# Minibinder variants against Brevibacillus adenosylcobinamide kinase

The target is adenosylcobinamide kinase from Brevibacillus.

Target sequence: MVILITGGVRSGKSRFASTYAAQLGESGLFVATAIPGDAEMRERIRRHQEERAQAAFHWETAWEAYDLSGCLRRIKEQWQRESKNPVILVDCLTLWLSNWLLRHEHDQPMEKVSRRIEELTEELRDFPGTILLVSNEVGYGLVPDYLLGRQFRDLSGIMNQSVAAVSDQVFLVTAGIPLEIKSRAFHIPGRCP

Starting binder sequence: SAKANKEAFEISIKMIRIFVKLRGLPDAVAERLIKQLEEVYAKKPSGVREFFYNFSEEYVKPN

Backbone model:
Amino acid sequence: MVILITGGVRSGKSRFASTYAAQLGESGLFVATAIPGDAEMRERIRRHQEERAQAAFHWETAWEAYDLSGCLRRIKEQWQRESKNPVILVDCLTLWLSNWLLRHEHDQPMEKVSRRIEELTEELRDFPGTILLVSNEVGYGLVPDYLLGRQFRDLSGIMNQSVAAVSDQVFLVTAGIPLEIKSRAFHIPGRCP
Amino acid sequence: SAKANKEAFEISIKMIRIFVKLRGLPDAVAERLIKQLEEVYAKKPSGVREFFYNFSEEYVKPN
């Protein structure tokens, strides 16, 4: 089951994602997309995440700033060997996208980053576990003084649409209120594209 | 390593400018955050990763 959670800054997305994950399984794997620091930093962050978690719900932390598709494949292989199936929470796709865009900034960024989005959505298609992916809604307030900012906005829109297409649920979280929007999608009656 | 810390510092500057702009905040906010990051880098270059993590929790992630 693939779940996309989107919304603006300070919308309550991360709290909702953590709470919902705890109801969907008995343990969780938190996939942090920030570029990892040293062992002391990683341990401090892990402890803060555990302190914020529900007492009966255990989180392990993995760090993957770039190869999210490969990370998910390795987790799936480990599940088959260990007969474990923790709920996966990816936090966040917005930061993951920016990591790739900056890596490819001067070398065909739109094509190369779009390929990374395609790899991710292919891995998510018919995903055999439960995964929640957190992403930001990119606001209309963006003033593209820089090519990079315009590229990020365009790629973020592509990513969110592509991930939503392979998701079973899509939540919009606003003012701390999660609304599942994919089940409420309007379909144009009898239209052929 | 010193090379990895310098790369993290340079990347963090670019990401601060992008995400402050995406939030529709004034450029002065990004300049203030970059100044703070420069102070962290000067004191302990490996501290850049934690600075950026805290930045991302406030300005990027949807908390």

All structures and binding effects described here are computed predictions, and none has been measured.

## 1. Arg23→Phe

Arg23, in the binder's first helix, rests against target Val9, close to the like-charged target Arg10. With Phe here, predicted affinity is essentially unchanged, and the starting sequence remains the working design. The ring keeps the Val9 contact and reaches target Asn136, so relieving the charge repulsion seems to offer little.

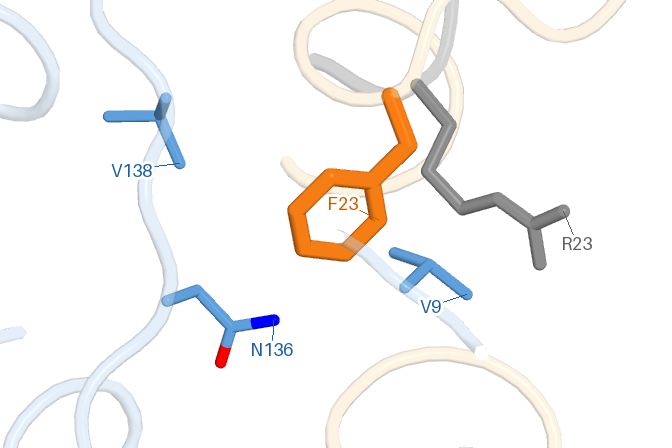
Arg23→Phe, with the old side chain in gray, the new one in orange, and target Val9, Asn136 and Val138 in blue. Each close-up shows one of several predicted models, with close polar atoms joined by dashes; only those that persist from model to model count as bonds in the text.

## 2. Phe19→Tyr

Binder Phe19, also in helix 1, lies against target Thr94, Ser98 and Phe152. The Tyr variant is predicted to bind about as tightly and is not kept. Tyr19 retains the Thr94 and Phe152 contacts and hydrogen-bonds to Ser98 and the Thr94 backbone. These bonds may only repay the cost of stripping water from the hydroxyl.

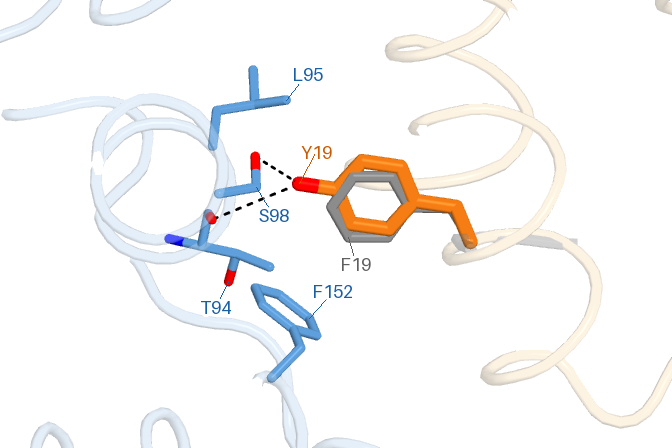
Phe19→Tyr beside target Thr94, Leu95, Ser98 and Phe152.

## 3. Arg23→Glu

This mutation reverses the charge of binder Arg23, which touches target Val9 near Arg10. Predicted affinity falls, and Arg stays. The binder cannot be placed reliably on the target, so there are no contacts to explain why a seemingly complementary charge does not help.

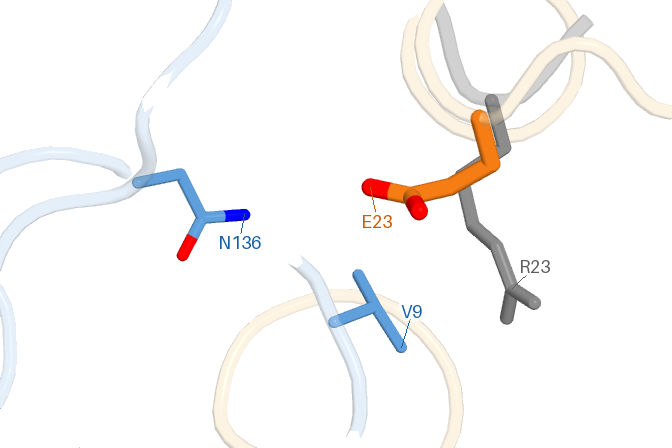
Arg23→Glu with target Val9 and Asn136.

## 4. Phe52→Val and Glu58→Ser

In binder helix 3, Phe52 contacts target Leu95, and Glu58 forms a salt bridge with target Arg10. Together the mutations are expected to hurt binding, and neither is kept. The modelled complex is too uncertain to interpret. A smaller hydrophobic side chain or the missing charge could be responsible, but this variant cannot separate them.

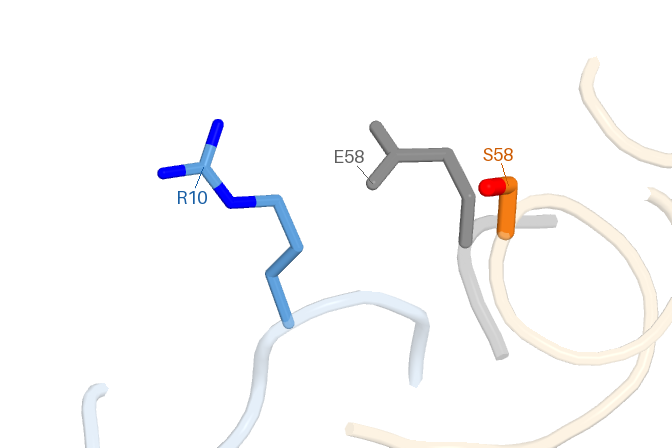
Glu58→Ser with target Arg10.

## 5. Ile11→His and Ile18→Leu

Binder Ile11 only grazes target Leu102, while binder Ile18 sits against target Leu148. The double variant is predicted to bind more tightly and becomes the working design.

His11 reaches target Ile35, Asn99 and Leu102, and Leu18 lightly brushes target Ser98, Tyr146, Leu148 and Gly149. Nearby, binder Lys21 gains contact with Tyr146. A polar ring plausibly suits the mixed polar and hydrophobic patch facing position 11, although neither mutation can be credited alone.

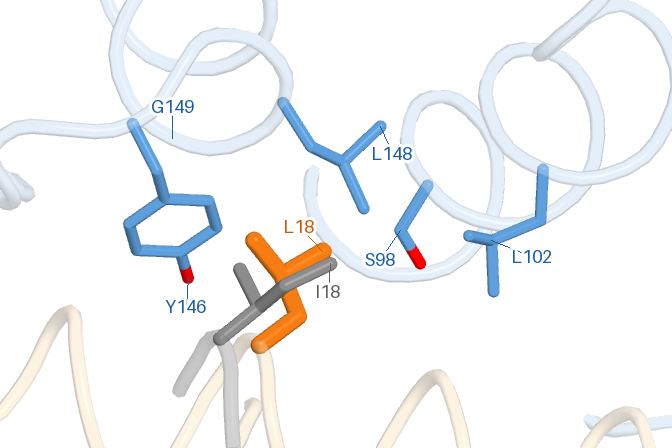
Ile18→Leu among target Ser98, Leu102, Tyr146, Leu148 and Gly149.

## 6. Phe19→Ser

Ser replaces the binder ring that covers target Thr94, Ser98 and Phe152. Predicted binding is far weaker, so Phe19 stays. No dependable binding geometry emerges. Since Tyr is tolerated here, the likely problem is the loss of aromatic bulk, for which a hydroxyl on a short side chain cannot compensate.

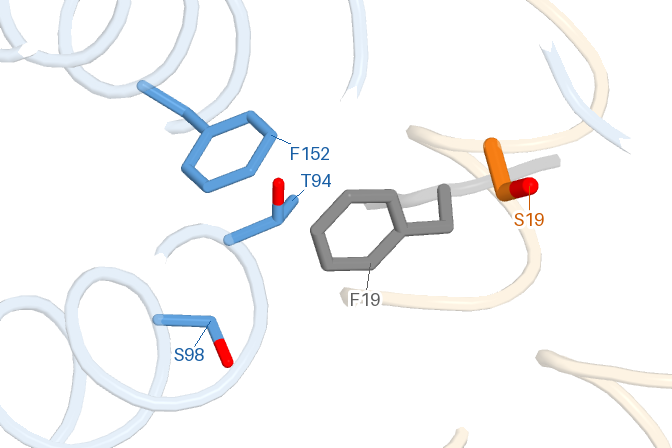
Phe19→Ser with target Thr94, Ser98 and Phe152.

## 7. Arg49→Tyr

Binder Arg49, in helix 3, meets a target loop, touching Gly37 and hydrogen-bonding to the Pro36 backbone. Predicted affinity rises with Tyr, which is carried forward.

The hydrogen bond goes, but the ring spreads across target Ile35, Pro36, Gly37 and Met41. This largely nonpolar surface probably suits an aromatic face better than a flexible, charged side chain. Elsewhere, binder Leu18 settles against target Tyr146 and forms a backbone hydrogen bond to it.

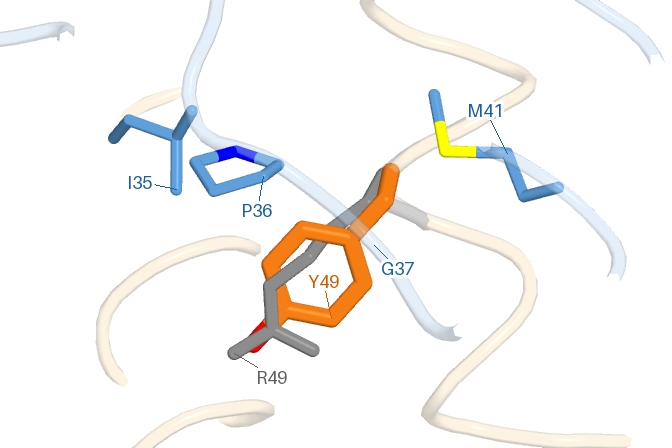
Arg49→Tyr beside target Ile35, Pro36, Gly37 and Met41.

## 8. His11→Ser and Ser56→Asn

In the working design, His11 contacts target Ile35, Asn99 and Leu102 and hydrogen-bonds to Asn99, while binder Ser56 just reaches target Leu95. Predicted affinity decreases sharply, and both mutations are dropped.

Ser11 retains only a glancing contact with Leu102. Asn56 presses against Leu95, but binder Phe52 loses that residue, and binder Leu18 and Tyr53 also lose packing. The cost may come from the missing His ring, from crowding by Asn, or from both.

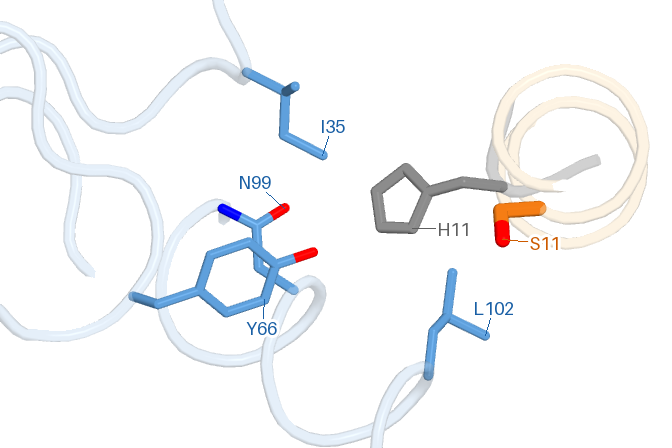
His11→Ser with target Ile35, Tyr66, Asn99 and Leu102.

## 9. Leu18→Pro and Glu58→Asp

Binder Leu18 nestles among target Tyr146, Leu148 and Phe152, and binder Glu58 pairs with target Arg10. This variant is predicted to bind much more weakly and is set aside.

The binder shifts on the target. Pro18 still touches those neighbors but lacks Leu's backbone hydrogen bond to Tyr146, and Asp58 pairs with target Lys13 instead. Binder Lys21, Glu50 and Tyr53 each lose some packing. Proline, which has no backbone NH, may distort helix 1, though its effect is not isolated.

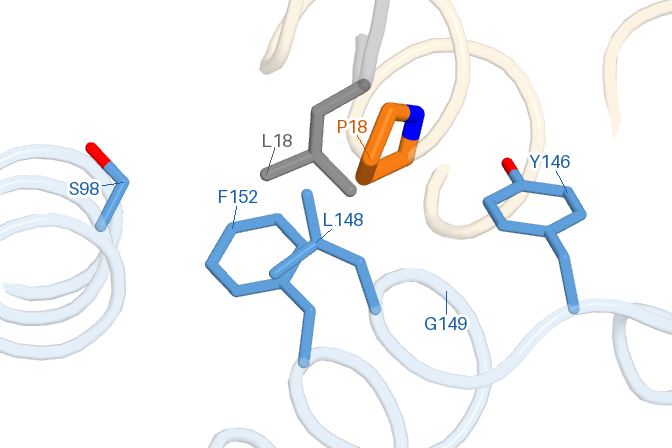
Leu18→Pro among target Ser98, Tyr146, Leu148, Gly149 and Phe152.

## 10. Arg23→Lys

Lys preserves the positive charge of binder Arg23, which leans on target Val9. Predicted binding is weaker, and the working design is unchanged. Lys23 hardly reaches Val9, and links from binder Glu57 to target Arg52 and from binder Asn63 to target Ser11 disappear. Given that Phe is tolerated, a large side chain with a flat end may matter more than charge.

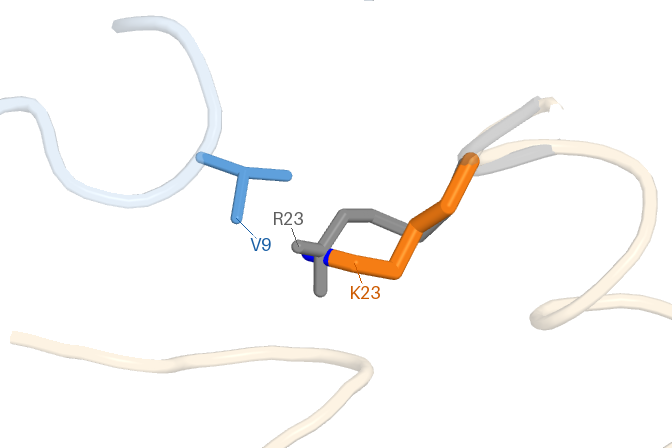
Arg23→Lys next to target Val9.

## 11. Pro62→Trp

Pro62, in the binder's tail, lies along target Val9 and Arg10 and shares a backbone hydrogen bond with Arg10. Trp leaves predicted affinity about level and is not adopted. It touches the same residues without that bond, while binder Lys61 gains a backbone hydrogen bond to target Lys13. The tail appears to trade interactions with no net benefit from the added bulk.

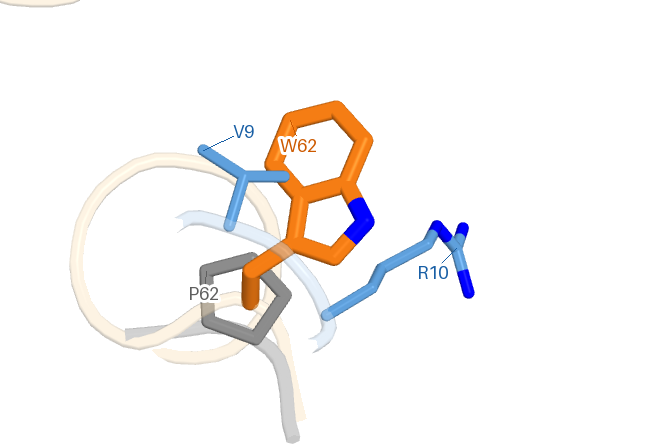
Pro62→Trp with target Val9 and Arg10.

## 12. Phe52→Leu

Binder Phe52 rests on target Leu95. With Leu in its place, predicted affinity increases, and the mutation joins the working design.

Leu52 contacts target Ile35, while binder Ser56 takes over at Leu95. Binder Tyr53 adds target Ala34, and binder Lys61 forms a salt bridge with target Asp91, although binder Glu57 loses its bridge to target Arg52. The smaller side chain may let helix 3 seat better. Val in variant 4 may have been too short or less suited to a helix, but it came with another mutation.

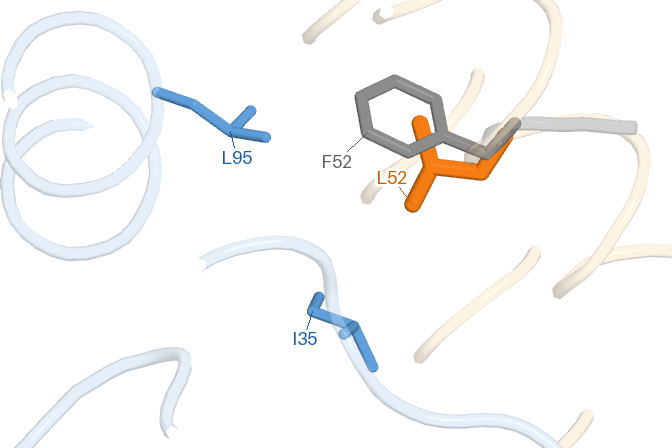
Phe52→Leu with target Ile35 and Leu95.

## 13. Tyr53→Ile

Binder Tyr53 spans a hydrophobic patch formed by target Ala34, Met41, Ile45 and Trp63. Substituting Ile is expected to hurt binding, so Tyr stays. Ile53 holds on to Ile45 alone, which suggests that this patch needs the reach of a ring as well as hydrophobicity.

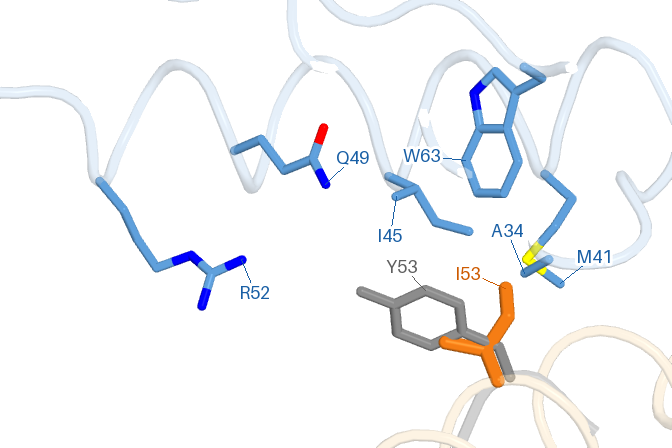
Tyr53→Ile among target Ala34, Met41, Ile45, Gln49, Arg52 and Trp63.

## 14. Glu58→Lys

The mutation reverses the charge of binder Glu58, the salt-bridge partner of target Arg10. Predicted binding scarcely changes, and Glu is retained. Lys58 finds no lasting partner, while binder Val60 gains target Thr94. The salt bridge thus seems dispensable, which hints that the mutations at 52 and 18 drove the losses in variants 4 and 9.

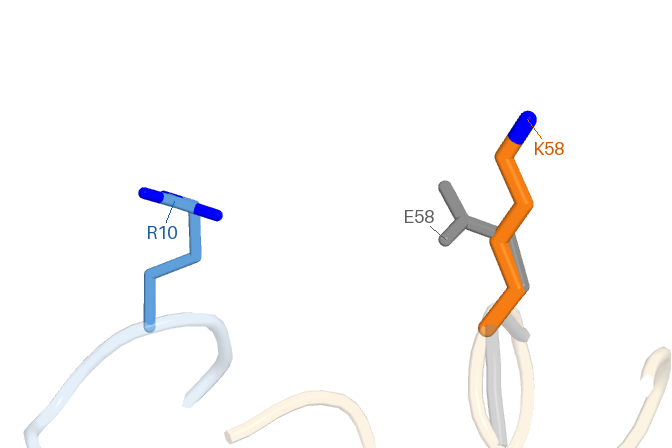
Glu58→Lys with target Arg10.

## 15. Arg23→Glu

Glu now replaces Arg23 in the updated working design, where Arg still contacts target Val9. Predicted affinity falls, as in variant 3, and the mutation is discarded. Glu23 makes only marginal contact with Val9, consistent with a need for a broader side chain over that nonpolar residue.

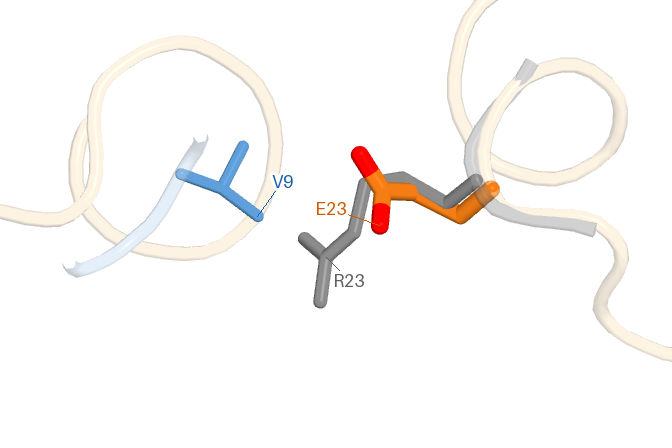
Arg23→Glu next to target Val9.

## 16. His11→Leu and Arg23→Ser

Binder His11 touches target Ile35 and Leu102 and hydrogen-bonds to Asn99, while binder Arg23 covers target Val9. The variant is predicted to bind more weakly and is not kept. Leu11 preserves the hydrophobic contacts but cannot form the hydrogen bond, and Ser23 has no stable contact with the target. Either loss could account for the result.

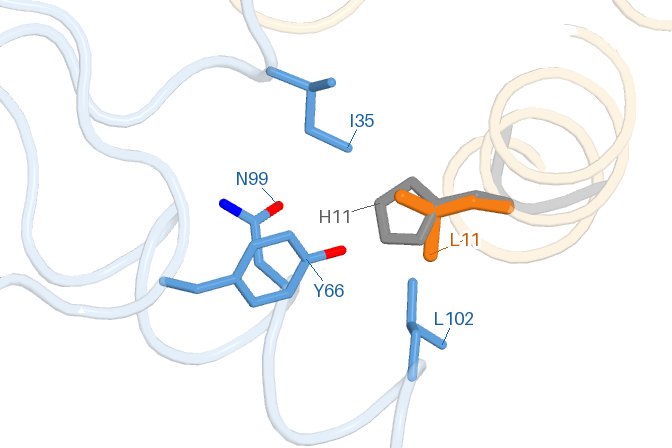
His11→Leu with target Ile35, Tyr66, Asn99 and Leu102.

## The resulting design

The best design overall is variant 12, which carries Ile11→His, Ile18→Leu, Arg49→Tyr and Phe52→Leu. It is predicted to bind far more tightly than the start, and its interface is modelled with confidence.

Final binder sequence: SAKANKEAFEHSIKMIRLFVKLRGLPDAVAERLIKQLEEVYAKKPSGVYEFLYNFSEEYVKPN

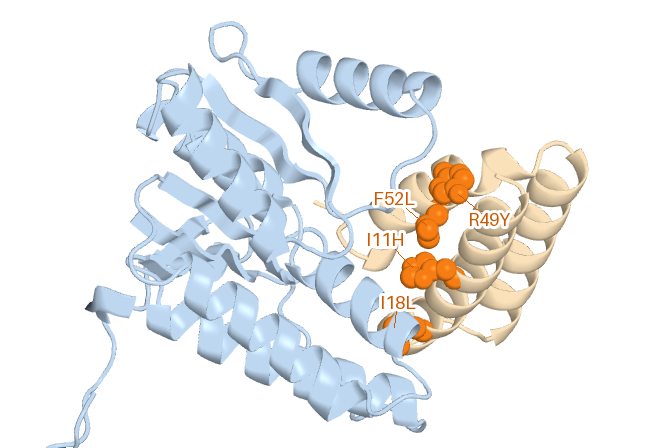
The final complex, with the target in pale blue, the binder in pale orange, and side chains that differ from the start as orange spheres.

## What this target wants from a binder

On binder helix 1, the predictions favor an aromatic ring at 19 against target Thr94, Ser98 and Phe152. They also favor His11 and Leu18, supported only as a pair, with His bonding to target Asn99 and Leu lying among target Tyr146, Leu148 and Phe152. Position 23 does best with Arg or Phe over target Val9.

On helix 3, they favor Tyr49 across the target's Ile35–Gly37 loop, a medium-sized Leu52, and Tyr53 in the patch around target Met41 and Trp63. The charge at binder position 58 and the bulk at 62 appear to matter little.

The predictions argue against removing the ring at 19 or 53 and against Glu or Lys at 23. Pro at 18, Ser or Leu at 11, Val at 52, Asn at 56 and Ser at 23 are also suspect, though each appears only in a double variant.